User: The target is a Bacillus HicB family antitoxin from a type II toxin-antitoxin system: MAKYFNNKDLKRINRFSLSYMYPVIFDYNNDGILVFFPDLPGVFTYGHDEEHSFFNAREALGLHLFGLEQDQESIPLPSRLYEIKLKSNQATSLVDVDMSLIRNQAKSLIY
The starting binder is a nanobody: QVQLVESGGGLVQVGGSLRLSCVVSGSVSSPAVMGWYRQAPGKRREMVADIYNDDYAQYAGSVKGRFTISRDNAKKTSYLQMNNVKPEDTGVYYCRLFRYESYWGQGTQVTVSS

Predicted complex (target, then binder):
Amino acid sequence: MAKYFNNKDLKRINRFSLSYMYPVIFDYNNDGILVFFPDLPGVFTYGHDEEHSFFNAREALGLHLFGLEQDQESIPLPSRLYEIKLKSNQATSLVDVDMSLIRNQAKSLIY
Amino acid sequence: QVQLVESGGGLVQVGGSLRLSCVVSGSVSSPAVMGWYRQAPGKRREMVADIYNDDYAQYAGSVKGRFTISRDNAKKTSYLQMNNVKPEDTGVYYCRLFRYESYWGQGTQVTVSS
């Protein structure tokens, strides 16, 4: 038995994606790493090392995208990793976030 | 202690131009992100533009193509060039400096009139 998505199902899936993945730039400075998302204006944070920076990046990404979902705003398409231009003191990584955890935490606060 | 002082606000006609400046004083050796935010009455403070260590800048969709952020690191100054202003650009404009934590200016009023 084959299952087909209708337009209603596709629209619902697009509005409530299970996960997102975005490139992030790590900008290495003398005393830490500035972390920002080329595709998400105004989303940035700071970390002391790469592990801390990645953790902070995932948190910032998830909270920002949840806010966009709640406000019913469009979510920018992610750039491909290959398209990211880097300076000599910069690196890039992909950051993924599982939105089901964020949405479930919001539901549990009601109880 | 870090201080941010905005200047250049005022009254501007629709379609006109205005340039805001923000001078940073105090001992912050190297700003990581300088930015401009704005707040209209009854609304949240919103991002307008950010500029990172180099010439890489990001803009809110509502100002892209009309506003340009720039910085002069030697003068510890950021600039917001506002062109083709619209009534919805009216608000208090705040300078932001981010390095581990945010520092904010006191704001400068921009009022767009017909």
Where do they meet?

Reply: The nanobody covers target strands bearing Leu34, Phe36, Phe44 and Tyr46, and loops bearing Asp31, Pro41, Gly42 and Lys87. Every structure and outcome here is a prediction from modelled complexes, not a measurement. Numbering is sequential along each chain, and all swaps are in the binder.

User: Is the first trial, Tyr56Leu in CDR2, likely to hurt the interaction?

Reply: Yes, it likely hurts badly. Tyr56 lies against target Phe36, whereas the leucine variant has no reliable pose. Leucine may give up ring-to-ring packing without offering anything in return.

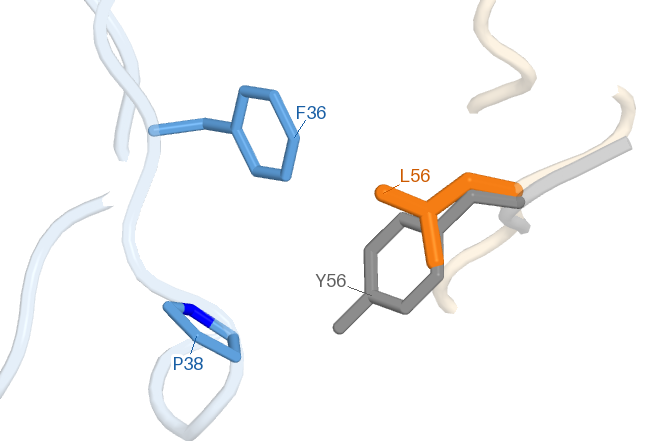
Tyr56Leu overlaid on the parent pose near target Phe36 and Pro38, with the old side chain gray, the new one orange and target residues blue. Only one of the repeated predictions is pictured each time, with dashes for its possible hydrogen bonds; the text counts only contacts that most of the models share.

User: Consider Tyr52Trp with Tyr56Arg, both in CDR2. Do they raise, lower or preserve binding?

Reply: They lower predicted binding sharply. Both tyrosines touch target Phe36, and Tyr52 also meets target Phe44, but the variant finds no dependable placement. Tryptophan's bulk or arginine's charge could be responsible.

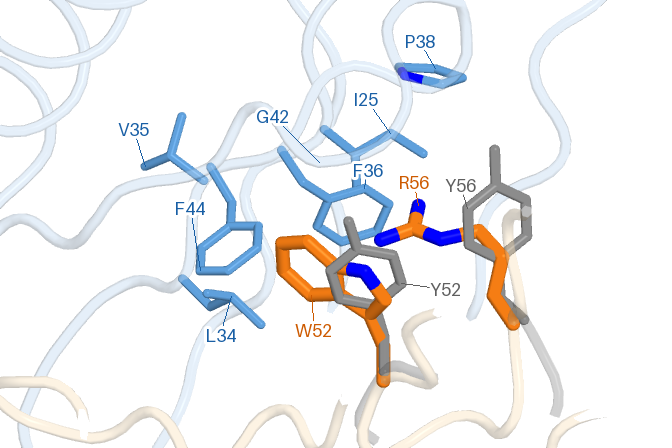
Tyr52Trp and Tyr56Arg overlaid on the parent pose near target Leu34, Phe36 and Phe44.

User: Sort Arg99Lys, in CDR3: stronger binder, weaker binder or no change?

Reply: Stronger, as predicted, so it enters the parent sequence. Lysine keeps the salt bridge to target Asp31 and adds packing against target Tyr46, while binder Ser29 gains a hydrogen bond to that aspartate. The slimmer side chain may fit better.

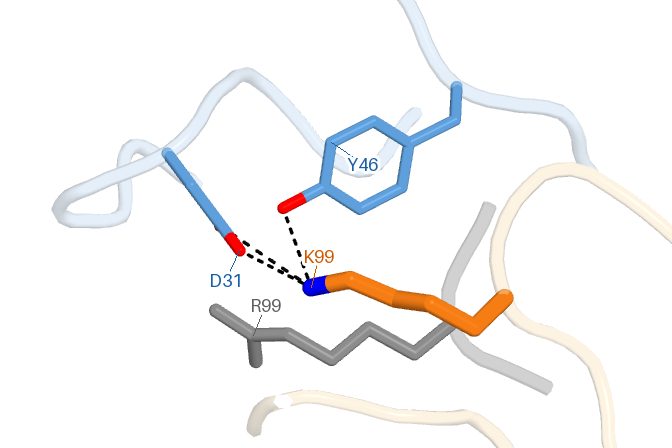
Arg99Lys beside target Asp31 and Tyr46.

User: Do Tyr59Phe in CDR2 and Phe98Tyr in CDR3 compromise binding relative to the parent sequence?

Reply: No, the prediction roughly matches it, and neither is kept. Either ring at 59 only grazes target Pro41. Tyr98 still rests on target Phe44, Thr45 and Tyr46 and adds a hydrogen bond to the Tyr46 backbone. Losses elsewhere, including binder Ser29's hydrogen bond, may offset that.

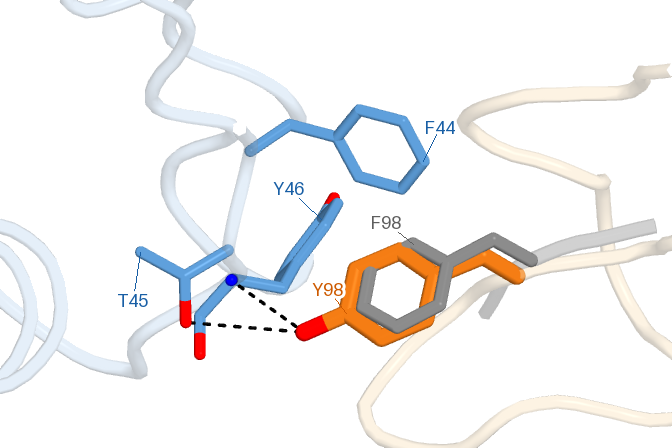
Phe98Tyr beside target Phe44, Thr45 and Tyr46.

User: Would Gln58Arg in CDR2 with Lys99Gln likely loosen the binder's hold?

Reply: Yes, the modelled hold weakens. Arg58 keeps glutamine's contacts with target Pro41 and the Phe37 backbone but loses the hydrogen bond to the Pro38 backbone. Neutral Gln99 gives up both target Asp31 and Tyr46. The lost salt bridge is a plausible cause, though either swap could contribute.

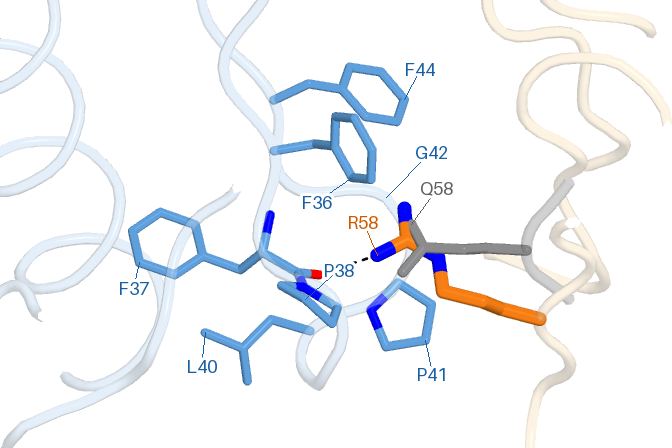
Gln58Arg beside target Phe37, Pro38 and Pro41.

User: Is Asp50Glu, in CDR2, likely to harm the interaction?

Reply: Yes, the predicted harm is large. Asp50 sits against target Phe44, and with glutamate no convincing complex emerges. The charge is unchanged, which suggests there is little room for a longer side chain.

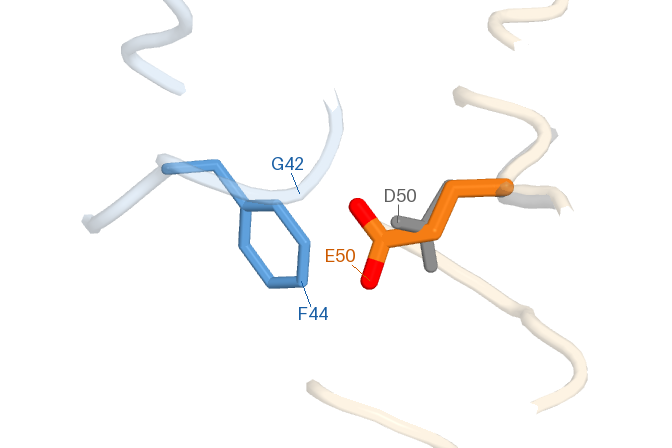
Asp50Glu overlaid on the parent pose near target Gly42 and Phe44.

User: Take Ser30Tyr with Val33Pro, in CDR1. Is binding raised, lowered or preserved?

Reply: Greatly lowered, in the prediction. Ser30 only brushes target Asp31, while Val33 nestles against target Leu34 and Phe44. The variant's pose is uncertain. Proline may distort the backbone at that hydrophobic contact, but the tyrosine could also be responsible.

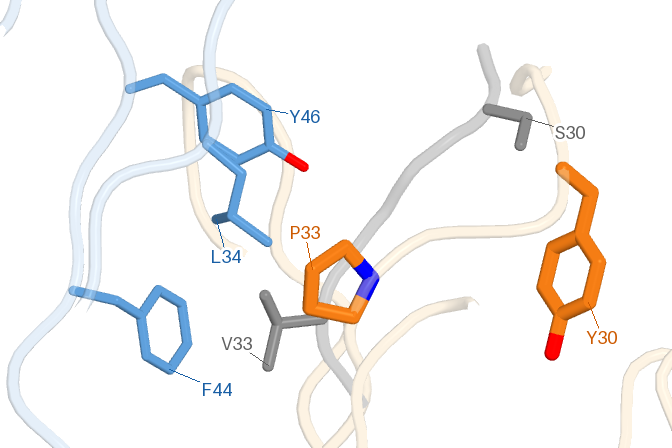
Val33Pro and Ser30Tyr, with target Leu34, Phe44 and Tyr46.

User: Which bin does Tyr56Met belong in: stronger, weaker or unchanged?

Reply: Weaker, by prediction. Methionine still touches target Phe36 and also reaches target Gln90, but a flexible chain probably replaces the ring's flat surface poorly.

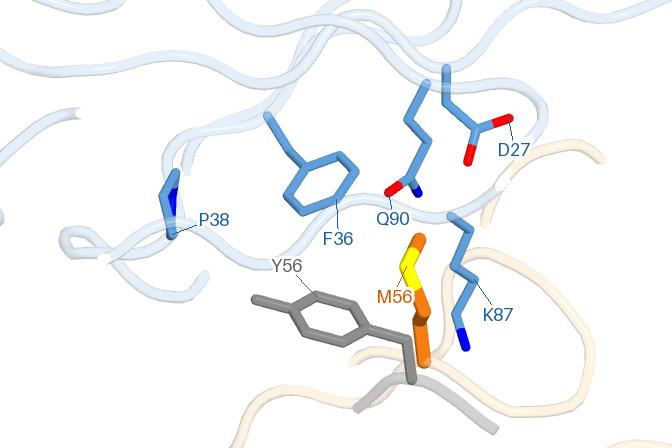
Tyr56Met near target Phe36, Lys87 and Gln90.

User: Does Ser29Asp in CDR1 with Tyr52Phe compromise binding against the parent sequence?

Reply: No, it is a predicted improvement, and both carry forward. Asp29 trades a hydrogen bond to target Asp31 for a like-charge encounter with it. Phe52 keeps target Leu34 and Phe36 but loses Phe44. The salt bridge to target Lys87 passes from binder Asp55 to Asp54. Shedding a hydroxyl may suit this hydrophobic patch, but the contacts don't clearly explain the gain.

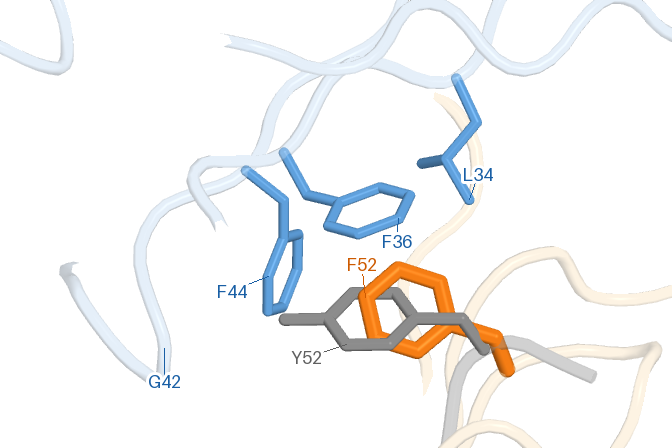
Tyr52Phe beside target Leu34, Phe36 and Phe44.

User: Would Tyr59Phe alone likely weaken the hold?

Reply: Unlikely; the modelled hold stays about the same, and the swap is dropped. Both rings merely skim target Pro41, so the hydroxyl seems to matter little.

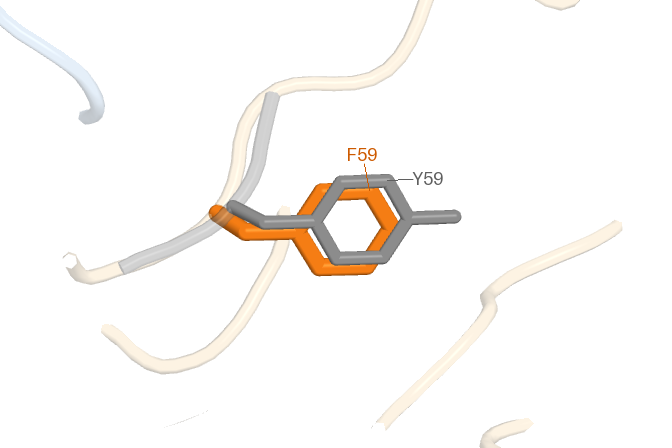
Tyr59Phe, with no target residue close enough to draw.

User: Is Ala57Thr, in CDR2, likely to hurt?

Reply: No, it is predicted to help, and it joins the parent sequence. Neither residue touches the target consistently, so any effect is presumably indirect. Binder Phe98 gains target Leu34, while binder Tyr100 shifts its hydrogen bond from the backbone of target Asp31 to the side chain and leaves target His48.

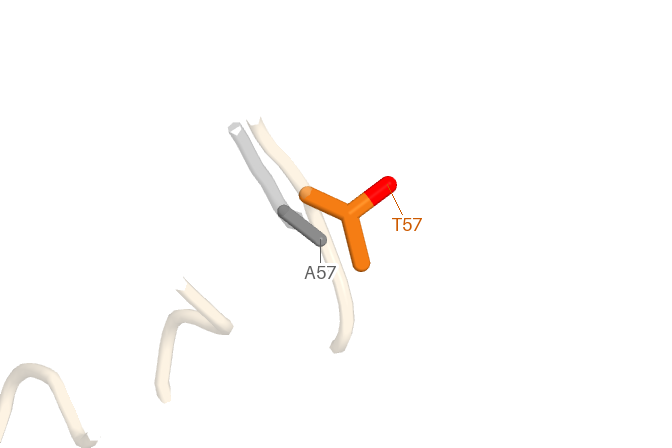
Ala57Thr, with no target residue near enough to show.

User: Consider Tyr100Gly, in CDR3. Does it raise, lower or preserve binding?

Reply: It roughly preserves predicted binding, and tyrosine stays. Tyr100 hydrogen-bonds to target Asp31 and leans on target Tyr46, whereas glycine hardly reaches Tyr46. Those contacts apparently contribute little overall.

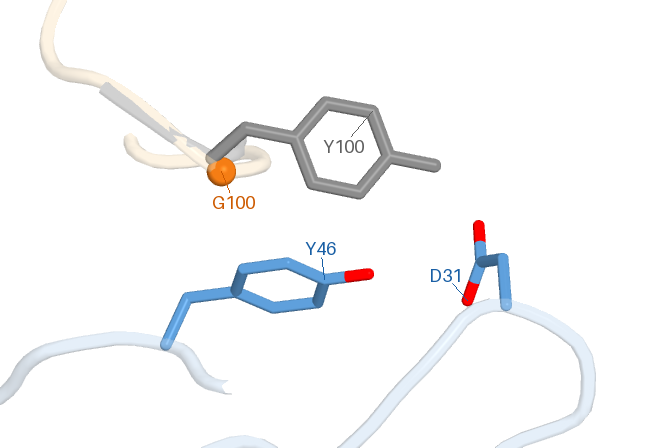
Tyr100Gly beside target Asp31 and Tyr46.

User: Sort Ala32Asn in CDR1 with Tyr56Asp: stronger, weaker or no change?

Reply: A stronger predicted binder, so both are kept. Asn32 loses alanine's contact with target Leu34. Asp56 leaves target Phe36 and forms a salt bridge with target Lys87, while binder Tyr37 gains a hydrogen bond to the target Gly42 backbone. Charge pairing may repay the lost ring as leucine and methionine cannot, though neither swap is tested alone.

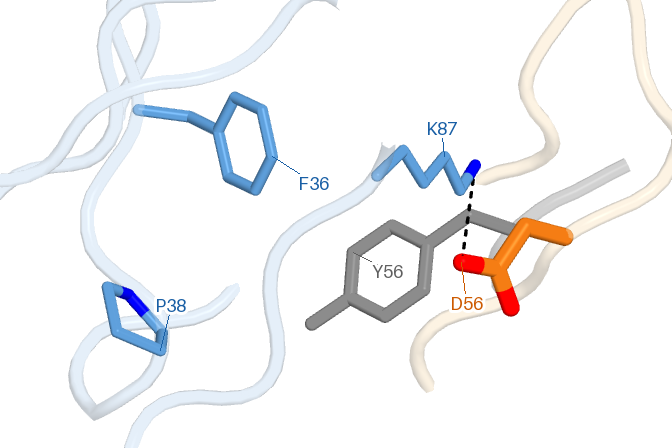
Tyr56Asp near target Phe36, Pro38 and Lys87.

User: Do Val33Gln and Asp56Glu compromise binding relative to the parent sequence?

Reply: Yes, severely, by prediction. Val33 contacts target Phe44 and Asp56 pairs with target Lys87, but the variant has no trustworthy pose. Polar glutamine may suit the hydrophobic patch poorly, or glutamate may be too long.

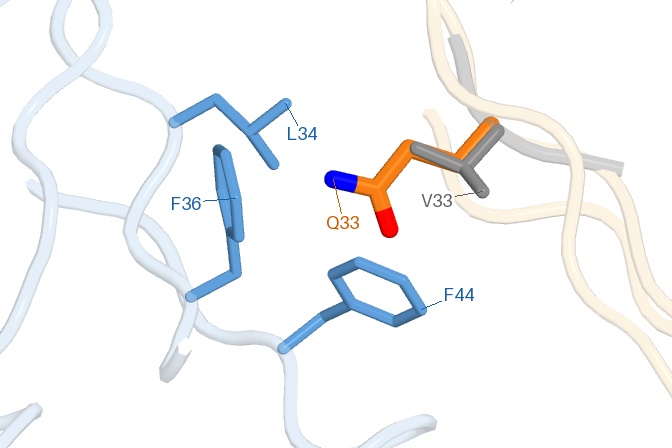
Val33Gln overlaid on the parent pose near target Leu34, Phe36 and Phe44.

User: Would Lys99Arg likely compromise the hold?

Reply: Yes, the computed hold weakens. Both residues form a salt bridge with target Asp31, so the contacts don't explain it, but the preference for lysine agrees with the earlier trial.

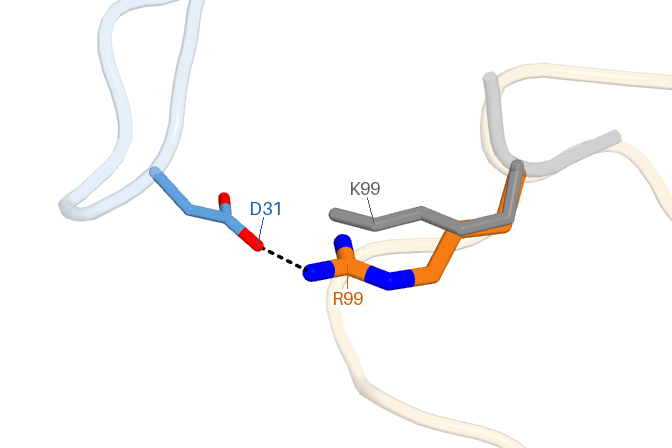
Lys99Arg beside target Asp31.

User: Is Ser30Arg with Arg96Gln, in CDR3, likely to hurt the interaction?

Reply: Yes, it likely hurts. Arg30 loses serine's faint contact with target Asp31. Gln96 gives up arginine's hydrogen bond to the target Gly42 backbone and scarcely meets target Phe44. The shorter reach may matter, but the swaps aren't separated.

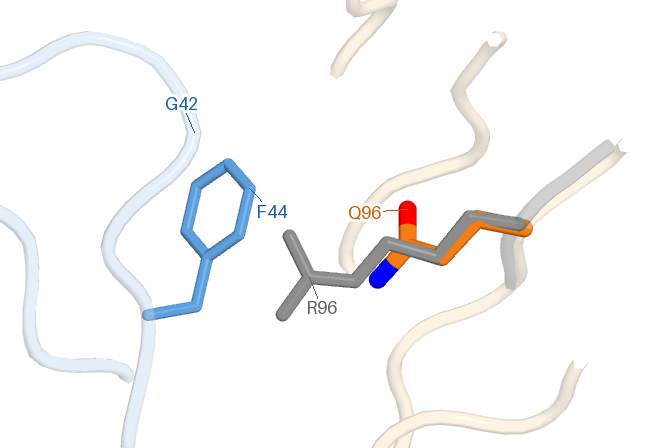
Arg96Gln near target Gly42 and Phe44.

User: Which design comes out best overall?

Reply: The one carrying Ser29Asp, Ala32Asn, Tyr52Phe, Tyr56Asp, Ala57Thr and Arg99Lys. It is predicted to bind far better than the start, with a confidently modelled interface: QVQLVESGGGLVQVGGSLRLSCVVSGSVDSPNVMGWYRQAPGKRREMVADIFNDDDTQYAGSVKGRFTISRDNAKKTSYLQMNNVKPEDTGVYYCRLFKYESYWGQGTQVTVSS

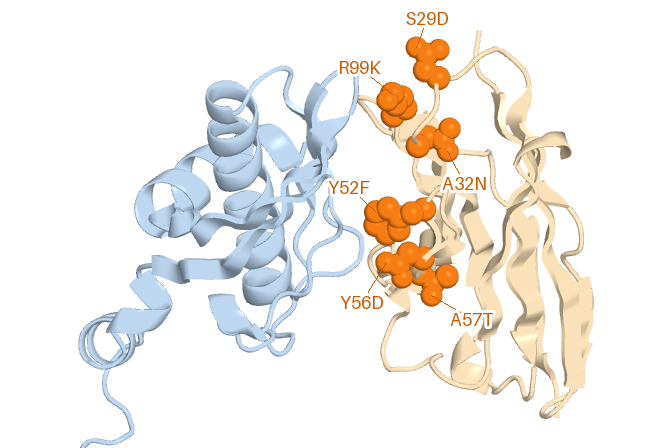
The final complex, with the target pale blue, the binder pale orange and the changed side chains as orange spheres.

User: What does this target want from a binder?

Reply: The predictions favor a hydrophobic center, with binder Val33, Phe52 and Phe98 covering target Leu34, Phe36 and Phe44. Beside it, binder Tyr37, Asp50, Gln58 and Arg96 hydrogen-bond to the target Gly42 backbone. Around the edge they favor complementary charges: binder Lys99 for target Asp31, binder Asp54 and Asp56 for target Lys87, and framework Arg44 for target Asp71 and Glu73. Binder positions 59 and 100 appear tolerant.

They disfavor lengthening Asp50, placing leucine or methionine at 56, and using arginine at 99. With less certainty, because these swaps come in pairs, they also disfavor proline or glutamine at 33, tryptophan at 52, arginine or glutamate at 56, and glutamine at 96 or 99.